# Antibody Fv edits against a Kitasatospora response regulator

The target was a response regulator containing a CheY receiver, from Kitasatospora, and the sequence may represent a single domain of it.

Target sequence: MPAERPLDQAGLTDRERQVLTHLALGLSNAEIARRLALAEATVKKHLTHAMRKTGQSDRLRAALYAVRHGLTG

Starting Fv, with VH and VL each numbered sequentially: VH: QVQLLQGGAGLLKPSETLSLTCAVYGGSLSDYIWSWIRQPPGKGLEWIGEIYPDGSIDYNPSLESRISISVDTSKNQVFLRVRFVTAADTAVYFCSGASVKSGNISGPNIWGQGTMVTVSS VL: DIVMTQSPLSLPVTPGEPASISCRSSQSLVDYEGDNLLVWYLQKPGQAPHLLIYLASNRYSGVPGRFSGSGSGTDFTLKISRVEVEDVGVYYCMQDLGPPITFGQGTKLEIK

Folding the sequences together gives this model.
Amino acid sequence: MPAERPLDQAGLTDRERQVLTHLALGLSNAEIARRLALAEATVKKHLTHAMRKTGQSDRLRAALYAVRHGLTG
Amino acid sequence: QVQLLQGGAGLLKPSETLSLTCAVYGGSLSDYIWSWIRQPPGKGLEWIGEIYPDGSIDYNPSLESRISISVDTSKNQVFLRVRFVTAADTAVYFCSGASVKSGNISGPNIWGQGTMVTVSS
Amino acid sequence: DIVMTQSPLSLPVTPGEPASISCRSSQSLVDYEGDNLLVWYLQKPGQAPHLLIYLASNRYSGVPGRFSGSGSGTDFTLKISRVEVEDVGVYYCMQDLGPPITFGQGTKLEIK
């Protein structure tokens, strides 16, 4: 498992940050897709890459990462 | 069926800028994540980067300072630029697309024919 | 970076016999939903790669049934139950878990 990376060192794209922000609000991938006007598969891809970049192994941990780093909107 | 036709190339001098095009026929740019992938002669495949339907881009960190990927939606085209080329950039360059609409497919499922780029000494 | 290691790198086969190609990743390719983000490509001579197997084990549309993928985590295998002459080319595995997206070195399948 990759180690957790600080937000400014993770190399997140702007869209990946947006996806994490919505994840921290408790939204599903379908809800995120609707809000961002994206296909659900695209949201999954952004989230998968964001999780690898930040070192988070599951959805709950990724949401907690986003909250901890102030990505709650 | 979606088809990719590549243009641009072929012989460059060191320090020049490589510019490649990928024209998309029979489909929309918004239906795919578009990637550029290169293959030096007789060698394996190296991912250069990808651009999402929403305009987000990921680059290979090893090349990031020298590359840009962009689209022109009015022309239904995807572009790659590589600045300050050297002999190490000699390769066949492929554009490819990974469908975001065909369910749970992972990785590119359509590929252009490849464009040979040679950087002279 | 996730390093993808294929073996063998060269695979001479007799038509009609089976072939097996191994791909190992330097870290697990299991995503947060439990999917193995491992893809197999074949690049026939003079062509672009084309998709064979996605998510480790799913055959892409139009791919003959003699091709199968298996494995999970870090160890993956592509099998051809009965090699045909048209299967000649270089086989690549690819990880799609995250950038940089990386490929194995390739396995050149050729007829003895």

All structures and outcomes here were computed, and no statement about binding rests on an experiment.

## CDR-L1 and the neighbouring loops

Trial 1 made the edit VL L37I, which left predicted binding about the same. Leu37, in CDR-L1, had only grazed target Thr48, and isoleucine made no lasting contact. Elsewhere, VH Glu50 gained a salt bridge to target Lys45 and VL Asp96 gained hydrogen bonds to target His49, without net benefit. The starting design remained the baseline.

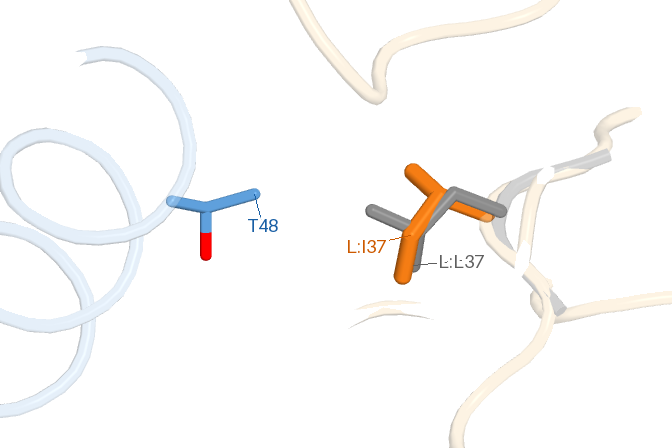
VL L37I beside target Thr48, with the old side chain in gray, the new one in orange and the target in blue. These views use one predicted model apiece and draw its polar contacts as dashes; the description keeps to bonds found in a majority of the models.

In trial 2, VH D54S performed much like the baseline in silico and was not kept. Asp54, in CDR-H2, lay against target Arg15 and Leu38, with a salt bridge to Arg15 and a hydrogen bond to target His46. Serine preserved everything but the salt bridge, and the backbone of VL Pro99 gained a hydrogen bond to target Arg52. A small polar side chain appeared sufficient at VH 54.

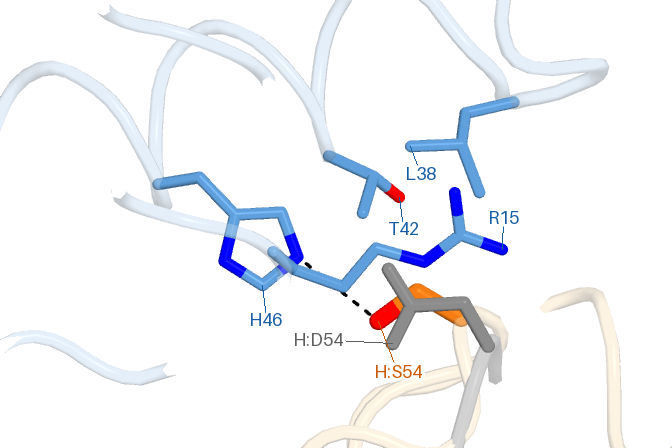
VH D54S with target Arg15, Leu38, Thr42 and His46.

Trial 3 combined VH I33D with VL Y32L/G98Y and was expected neither to help nor to hurt. VH Asp33 replaced a nonpolar contact with target Lys45 by a salt bridge, and VL Tyr98 reached target Thr48 and Arg52, where glycine had offered little. VL Leu32 still met target Leu47 and Met51, but lacked the tyrosine's hydrogen bond to Asn29 and its contacts with Lys44 and Thr48. VH Asp58 also lost its salt bridge to target Lys53. Gains and losses may have cancelled, and the baseline stood.

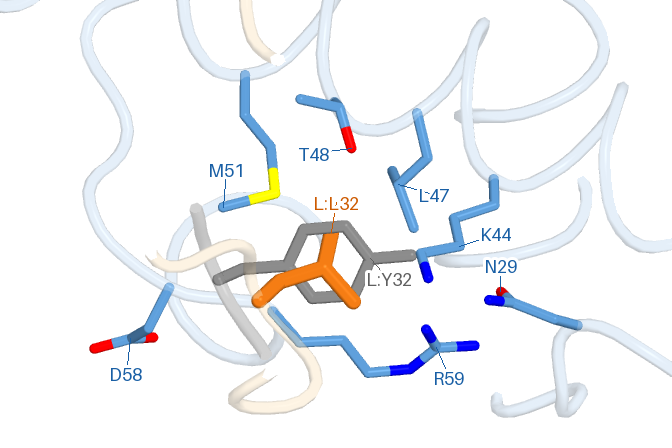
VL Y32L among target Asn29, Lys44, Leu47, Thr48, Met51, Asp58 and Arg59.

## CDR-H2 and the target surface around Arg15

Trial 4 joined VH S56D/V100I to VL Q27E, and predicted binding was stronger. VH Ser56 had scarcely reached the target, whereas aspartate hydrogen-bonded to target Thr13 and rested against Arg15 and His46, though close to the like-charged Glu16. VL Glu27 turned a hydrogen bond with target Arg52 into a salt bridge. VH Ile100, like the valine before it, only skimmed target Ala39, Ala41 and Thr42. The new acids were plausible contributors on this largely basic surface, but this trial could not separate the edits. All three entered the baseline.

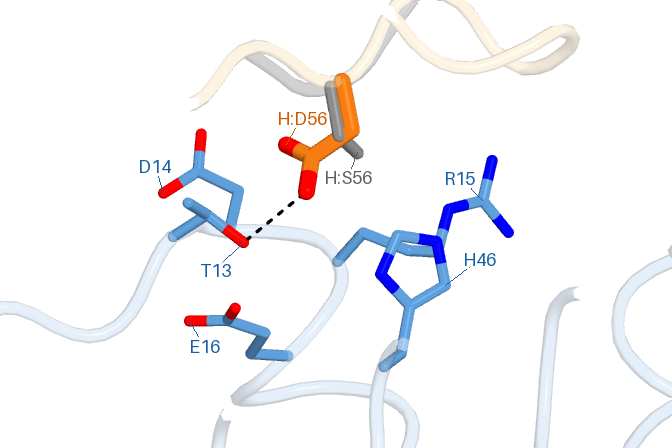
VH S56D with target Thr13, Asp14, Arg15, Glu16 and His46.

With VH D56Y, trial 5 was about as likely to bind as the baseline, by the model. Tyrosine gave up the hydrogen bond to target Thr13 and lay against Asp14 and Arg15 instead, while VH Asp58 gained a hydrogen bond to target His49. The ring's surface and the removal of a negative charge near target Glu16 may have offset the loss. Asp56 was retained.

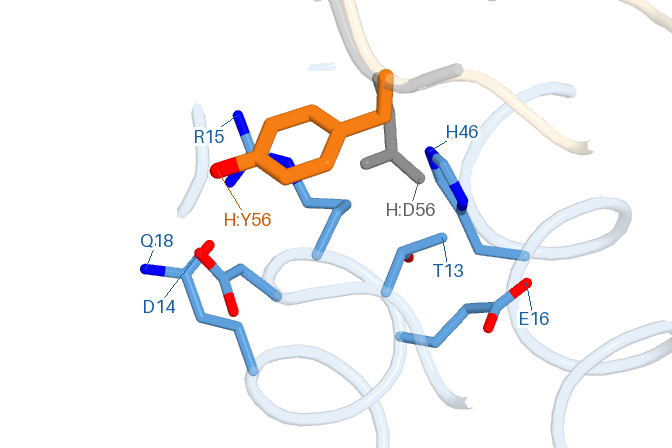
VH D56Y with target Thr13, Asp14, Arg15, Glu16, Gln18 and His46.

VH D54N, in trial 6, underperformed in silico and was discarded. The Fv shifted on the target, and asparagine lost the aspartate's contacts with target Arg15, Leu38 and His46, only brushing Gln18 and Leu36. VH Asp56 took over the salt bridge to Arg15, but VH Ile33 left target Lys45, and VH Tyr52 left target His46 and its hydrogen bond to His49. Because the uncharged serine had been tolerated, the changed pose was a likelier explanation than loss of charge alone.

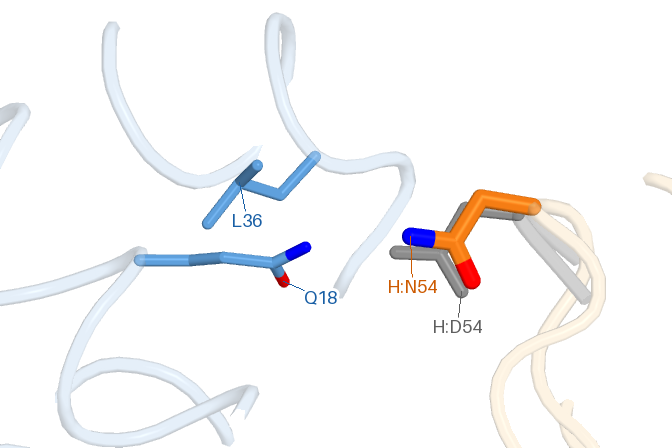
VH D54N near target Gln18 and Leu36, with the old binder laid onto the new pose.

Trial 7, VH I57T/S106L, was more likely to bind, by the model, and became the baseline. Residue 57 made only marginal contact with target Thr13 before and after, and residue 106, in CDR-H3, had no stable contact in either form. Elsewhere, VH Asp58 settled against target Thr13, the backbone of VL Asp96 hydrogen-bonded to target His49, and VH Asp56 no longer crowded target Glu16. The benefit was therefore probably indirect and could not be assigned to either edit.

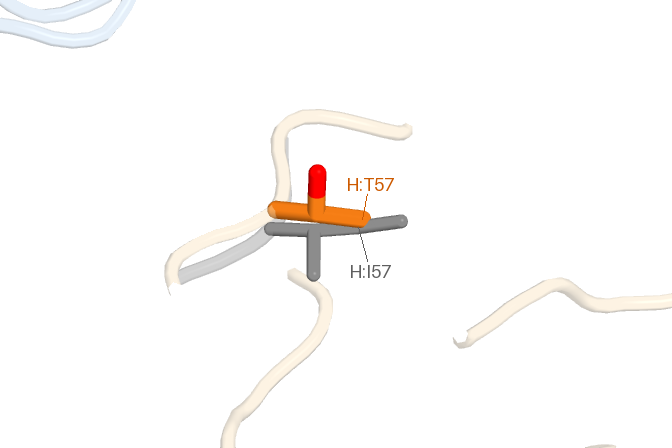
VH I57T, with no target residue close enough to be drawn.

For VH D56T, in trial 8, predicted binding was weaker, so Asp56 stayed. Threonine still touched target Thr13, Arg15 and His46 but made no hydrogen bond to Thr13. Tyrosine had lost that bond without penalty, which suggested that the smaller, branched threonine offered too little in exchange.

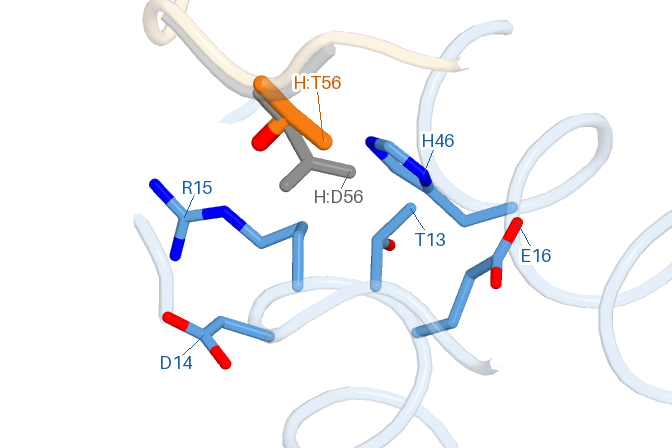
VH D56T with target Thr13, Asp14, Arg15, Glu16 and His46.

## The loops facing target Lys44 to Lys53

Trial 9 introduced VL P99V, which was expected to help and was carried forward. At this CDR-L3 position, proline and valine both lay against target His49 and Lys53. No contact was gained, while VH Asp54 lost its hydrogen bond to target His46 and VL Tyr32 lost touch with target Thr48. The contacts did not explain the result, although valine may have freed the loop's backbone while keeping a compact nonpolar surface.

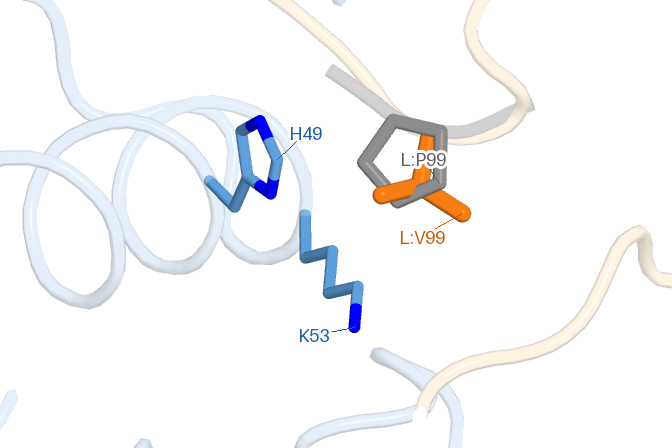
VL P99V against target His49 and Lys53.

Trial 10 paired VH Y52T/D56K with VL D96E, and predicted binding was far weaker. VH Thr52 kept the tyrosine's contacts with target Thr42 and His46 but not with Lys45. VH Lys56 formed a salt bridge to target Glu16, at the expense of hydrogen bonds to Thr13 and the backbone of Arg15. VL Glu96 lost the aspartate's salt bridge to target Lys45 and its hydrogen bonds to His49, suggesting that side-chain length mattered as well as charge. No single edit could be blamed, and none was kept.

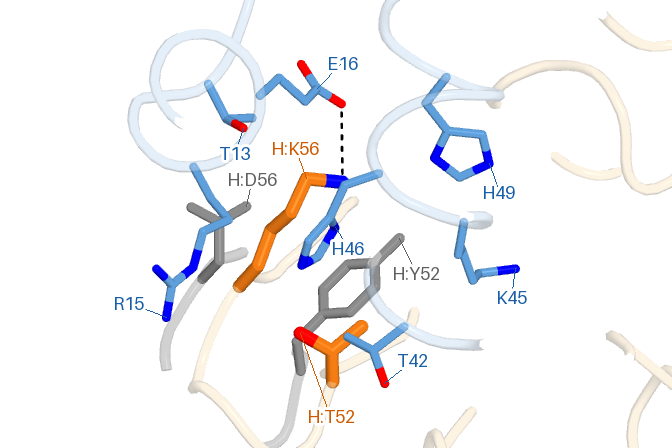
VH Y52T/D56K with target Thr13, Arg15, Glu16, Thr42, Lys45, His46 and His49.

The reversion VL E27Q, in trial 11, was expected to hurt. The salt bridge to target Arg52 became a hydrogen bond again, and new contacts from VL Tyr32 to target Thr48 and from VL Leu97 to Arg52 did not compensate. Glutamine and glutamate are nearly the same shape, so this single edit pointed to the value of the charge. Glu27 remained in the baseline.

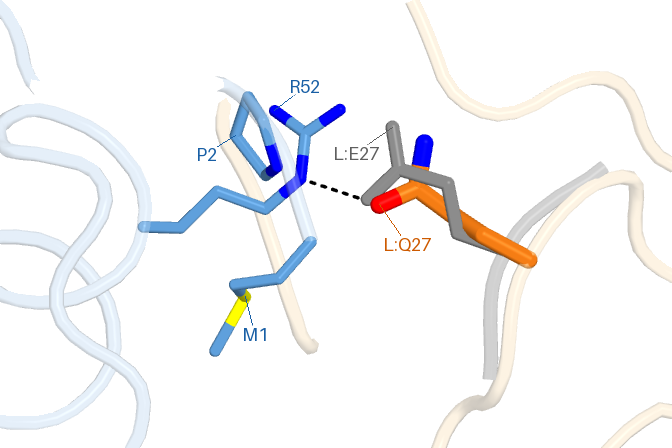
VL E27Q with target Met1, Pro2 and Arg52.

Trial 12 combined VH L29F with VL E27Q and underperformed in silico, leaving the baseline unchanged. VH residue 29, in CDR-H1, had no lasting target contact as leucine or phenylalanine. VL Gln27 lost the salt bridge and this time hardly reached target Arg52. In light of trial 11, that loss could have accounted for the outcome.

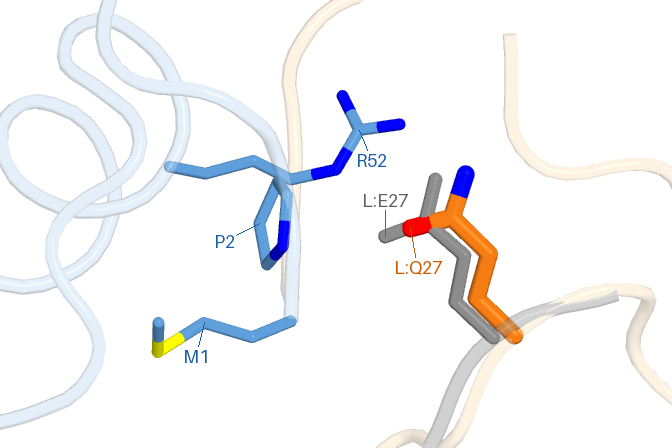
VL E27Q in the double variant, with target Met1, Pro2 and Arg52.

VL Y32S/D35T made trial 13 much less likely to bind, by the model, and was set aside. Tyr32 had hydrogen-bonded to target Asn29 and covered Lys44, Leu47 and Met51, of which serine reached only Met51. Thr35 lost the aspartate's salt bridge to target Lys44 and made no stable contact. CDR-L1 thus gave up both nonpolar surface and charge pairing, and their shares in the outcome could not be separated.

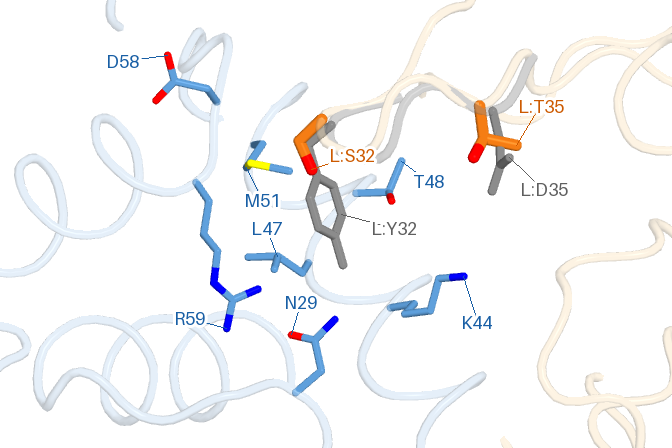
VL Y32S/D35T with target Asn29, Lys44, Leu47, Thr48, Met51, Asp58 and Arg59.

In trial 14, VH Y52A with VL D31E/E33K underperformed by a wide margin in silico. Removing the VH Tyr52 ring ended its contacts with target Thr42 and Lys45 and left only a glancing one with His46. VL Asp31 and Glu33 had each formed a salt bridge to target Lys44, and neither replacement did. Glu31 kept the charge but presumably misplaced it, while Lys33 carried the same charge as its former partner. These edits were dropped together.

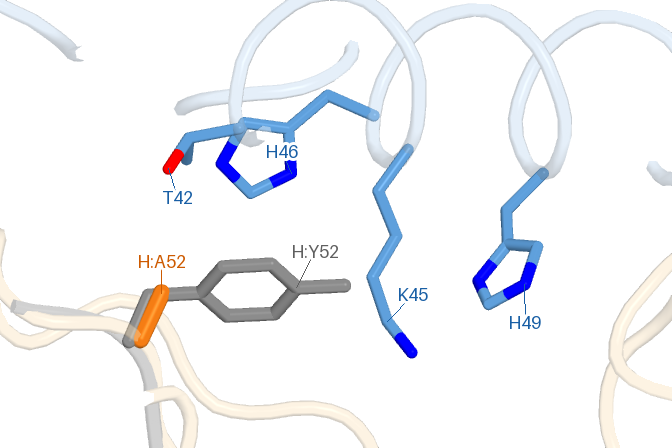
VH Y52A with target Thr42, Lys45, His46 and His49.

## CDR-H3 and CDR-L3

Trial 15 tested VH K101L, with no appreciable change in predicted binding. Neither lysine nor leucine held a contact with the target, consistent with this CDR-H3 side chain lying outside the interface. The baseline kept Lys101.

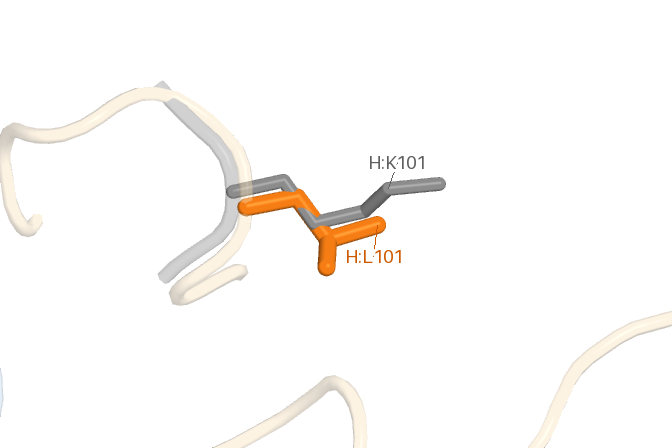
VH K101L, with no target residue near enough to be shown.

Trial 16, VH G103Q with VL D96W, was expected to hurt greatly and was not adopted. VH Gln103 only skirted target Glu40 and Ala41, adding little over glycine. VL Trp96 rested against target Lys45 and kept the backbone hydrogen bond to His49, but lost the aspartate's salt bridge and side-chain hydrogen bond. A new hydrogen bond from VH Asn104 to target Lys44 did not make up for this. As in trial 10, the loss of Asp96 was a likely cause but was not isolated.

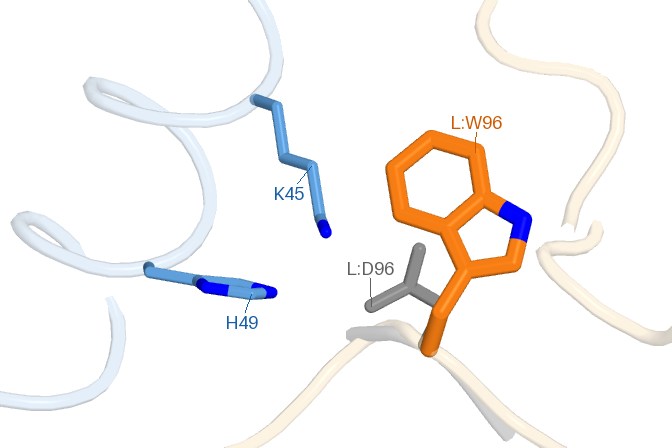
VL D96W with target Lys45 and His49.

VH G107V, in trial 17, outperformed the baseline in silico and replaced it. Neither glycine nor valine made a stable target contact, but the adjacent VH Leu106 now lay against target Ala41 and Lys45. Meanwhile, VH Asp54 lost contact with target Leu38, and VH Asp56 with target His46. Valine restricts the backbone more than glycine does and may have steered Leu106 toward the target.

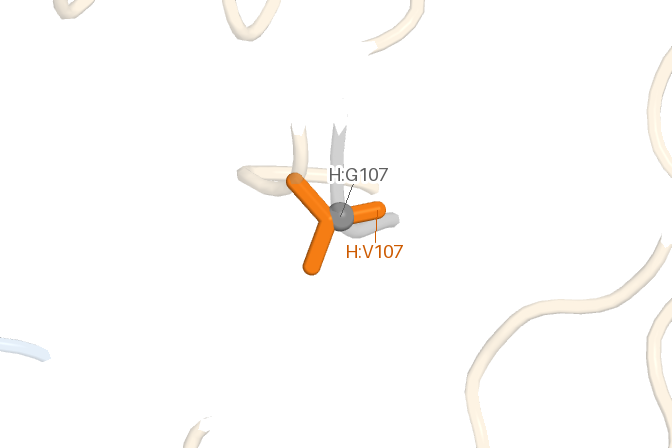
VH G107V, with no target residue within drawing range.

## The whole interface

The best design was that of trial 17, carrying VH S56D/I57T/V100I/S106L/G107V and VL Q27E/P99V. Its predicted binding was far stronger than that of the starting Fv, and its interface was modelled with confidence.

Final sequence: VH: QVQLLQGGAGLLKPSETLSLTCAVYGGSLSDYIWSWIRQPPGKGLEWIGEIYPDGDTDYNPSLESRISISVDTSKNQVFLRVRFVTAADTAVYFCSGASIKSGNILVPNIWGQGTMVTVSS VL: DIVMTQSPLSLPVTPGEPASISCRSSESLVDYEGDNLLVWYLQKPGQAPHLLIYLASNRYSGVPGRFSGSGSGTDFTLKISRVEVEDVGVYYCMQDLGVPITFGQGTKLEIK

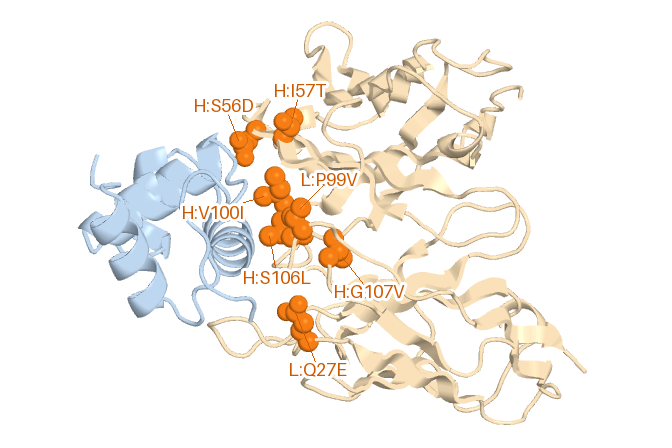
The final complex, with the target in pale blue, the binder in pale orange and the side chains that differ from the start as orange spheres.

The predictions favored acidic side chains matched to the target's basic residues. VL Asp31, Glu33 and Asp35 surrounded target Lys44, VH Glu50 and VL Asp96 paired with Lys45, VL Glu27 with Arg52, and VH Asp58 with Lys53. The clearest single-edit evidence for charge was at VL 27. Near target Arg15 the requirement was looser, with aspartate or serine accepted at VH 54 and aspartate or tyrosine at VH 56.

They also favored keeping bulky side chains along target residues 41 to 53, with VH Tyr52 over Thr42, Lys45 and His46, and VL Tyr32 over Lys44, Leu47 and Met51. Smaller nonpolar residues completed this surface: VH Ile33 and Leu106 at target Lys45, and VL Val99 at target His49 and Lys53. Valine was preferred to glycine at VH 107, apparently for its effect on the loop.

The single edits to avoid, by the model, were asparagine at VH 54, threonine at VH 56 and glutamine at VL 27. The largest predicted losses came from combinations that disturbed the acids facing target Lys44 or Lys45, even by exchanging aspartate for glutamate, in most cases while also shortening VH Tyr52 or VL Tyr32.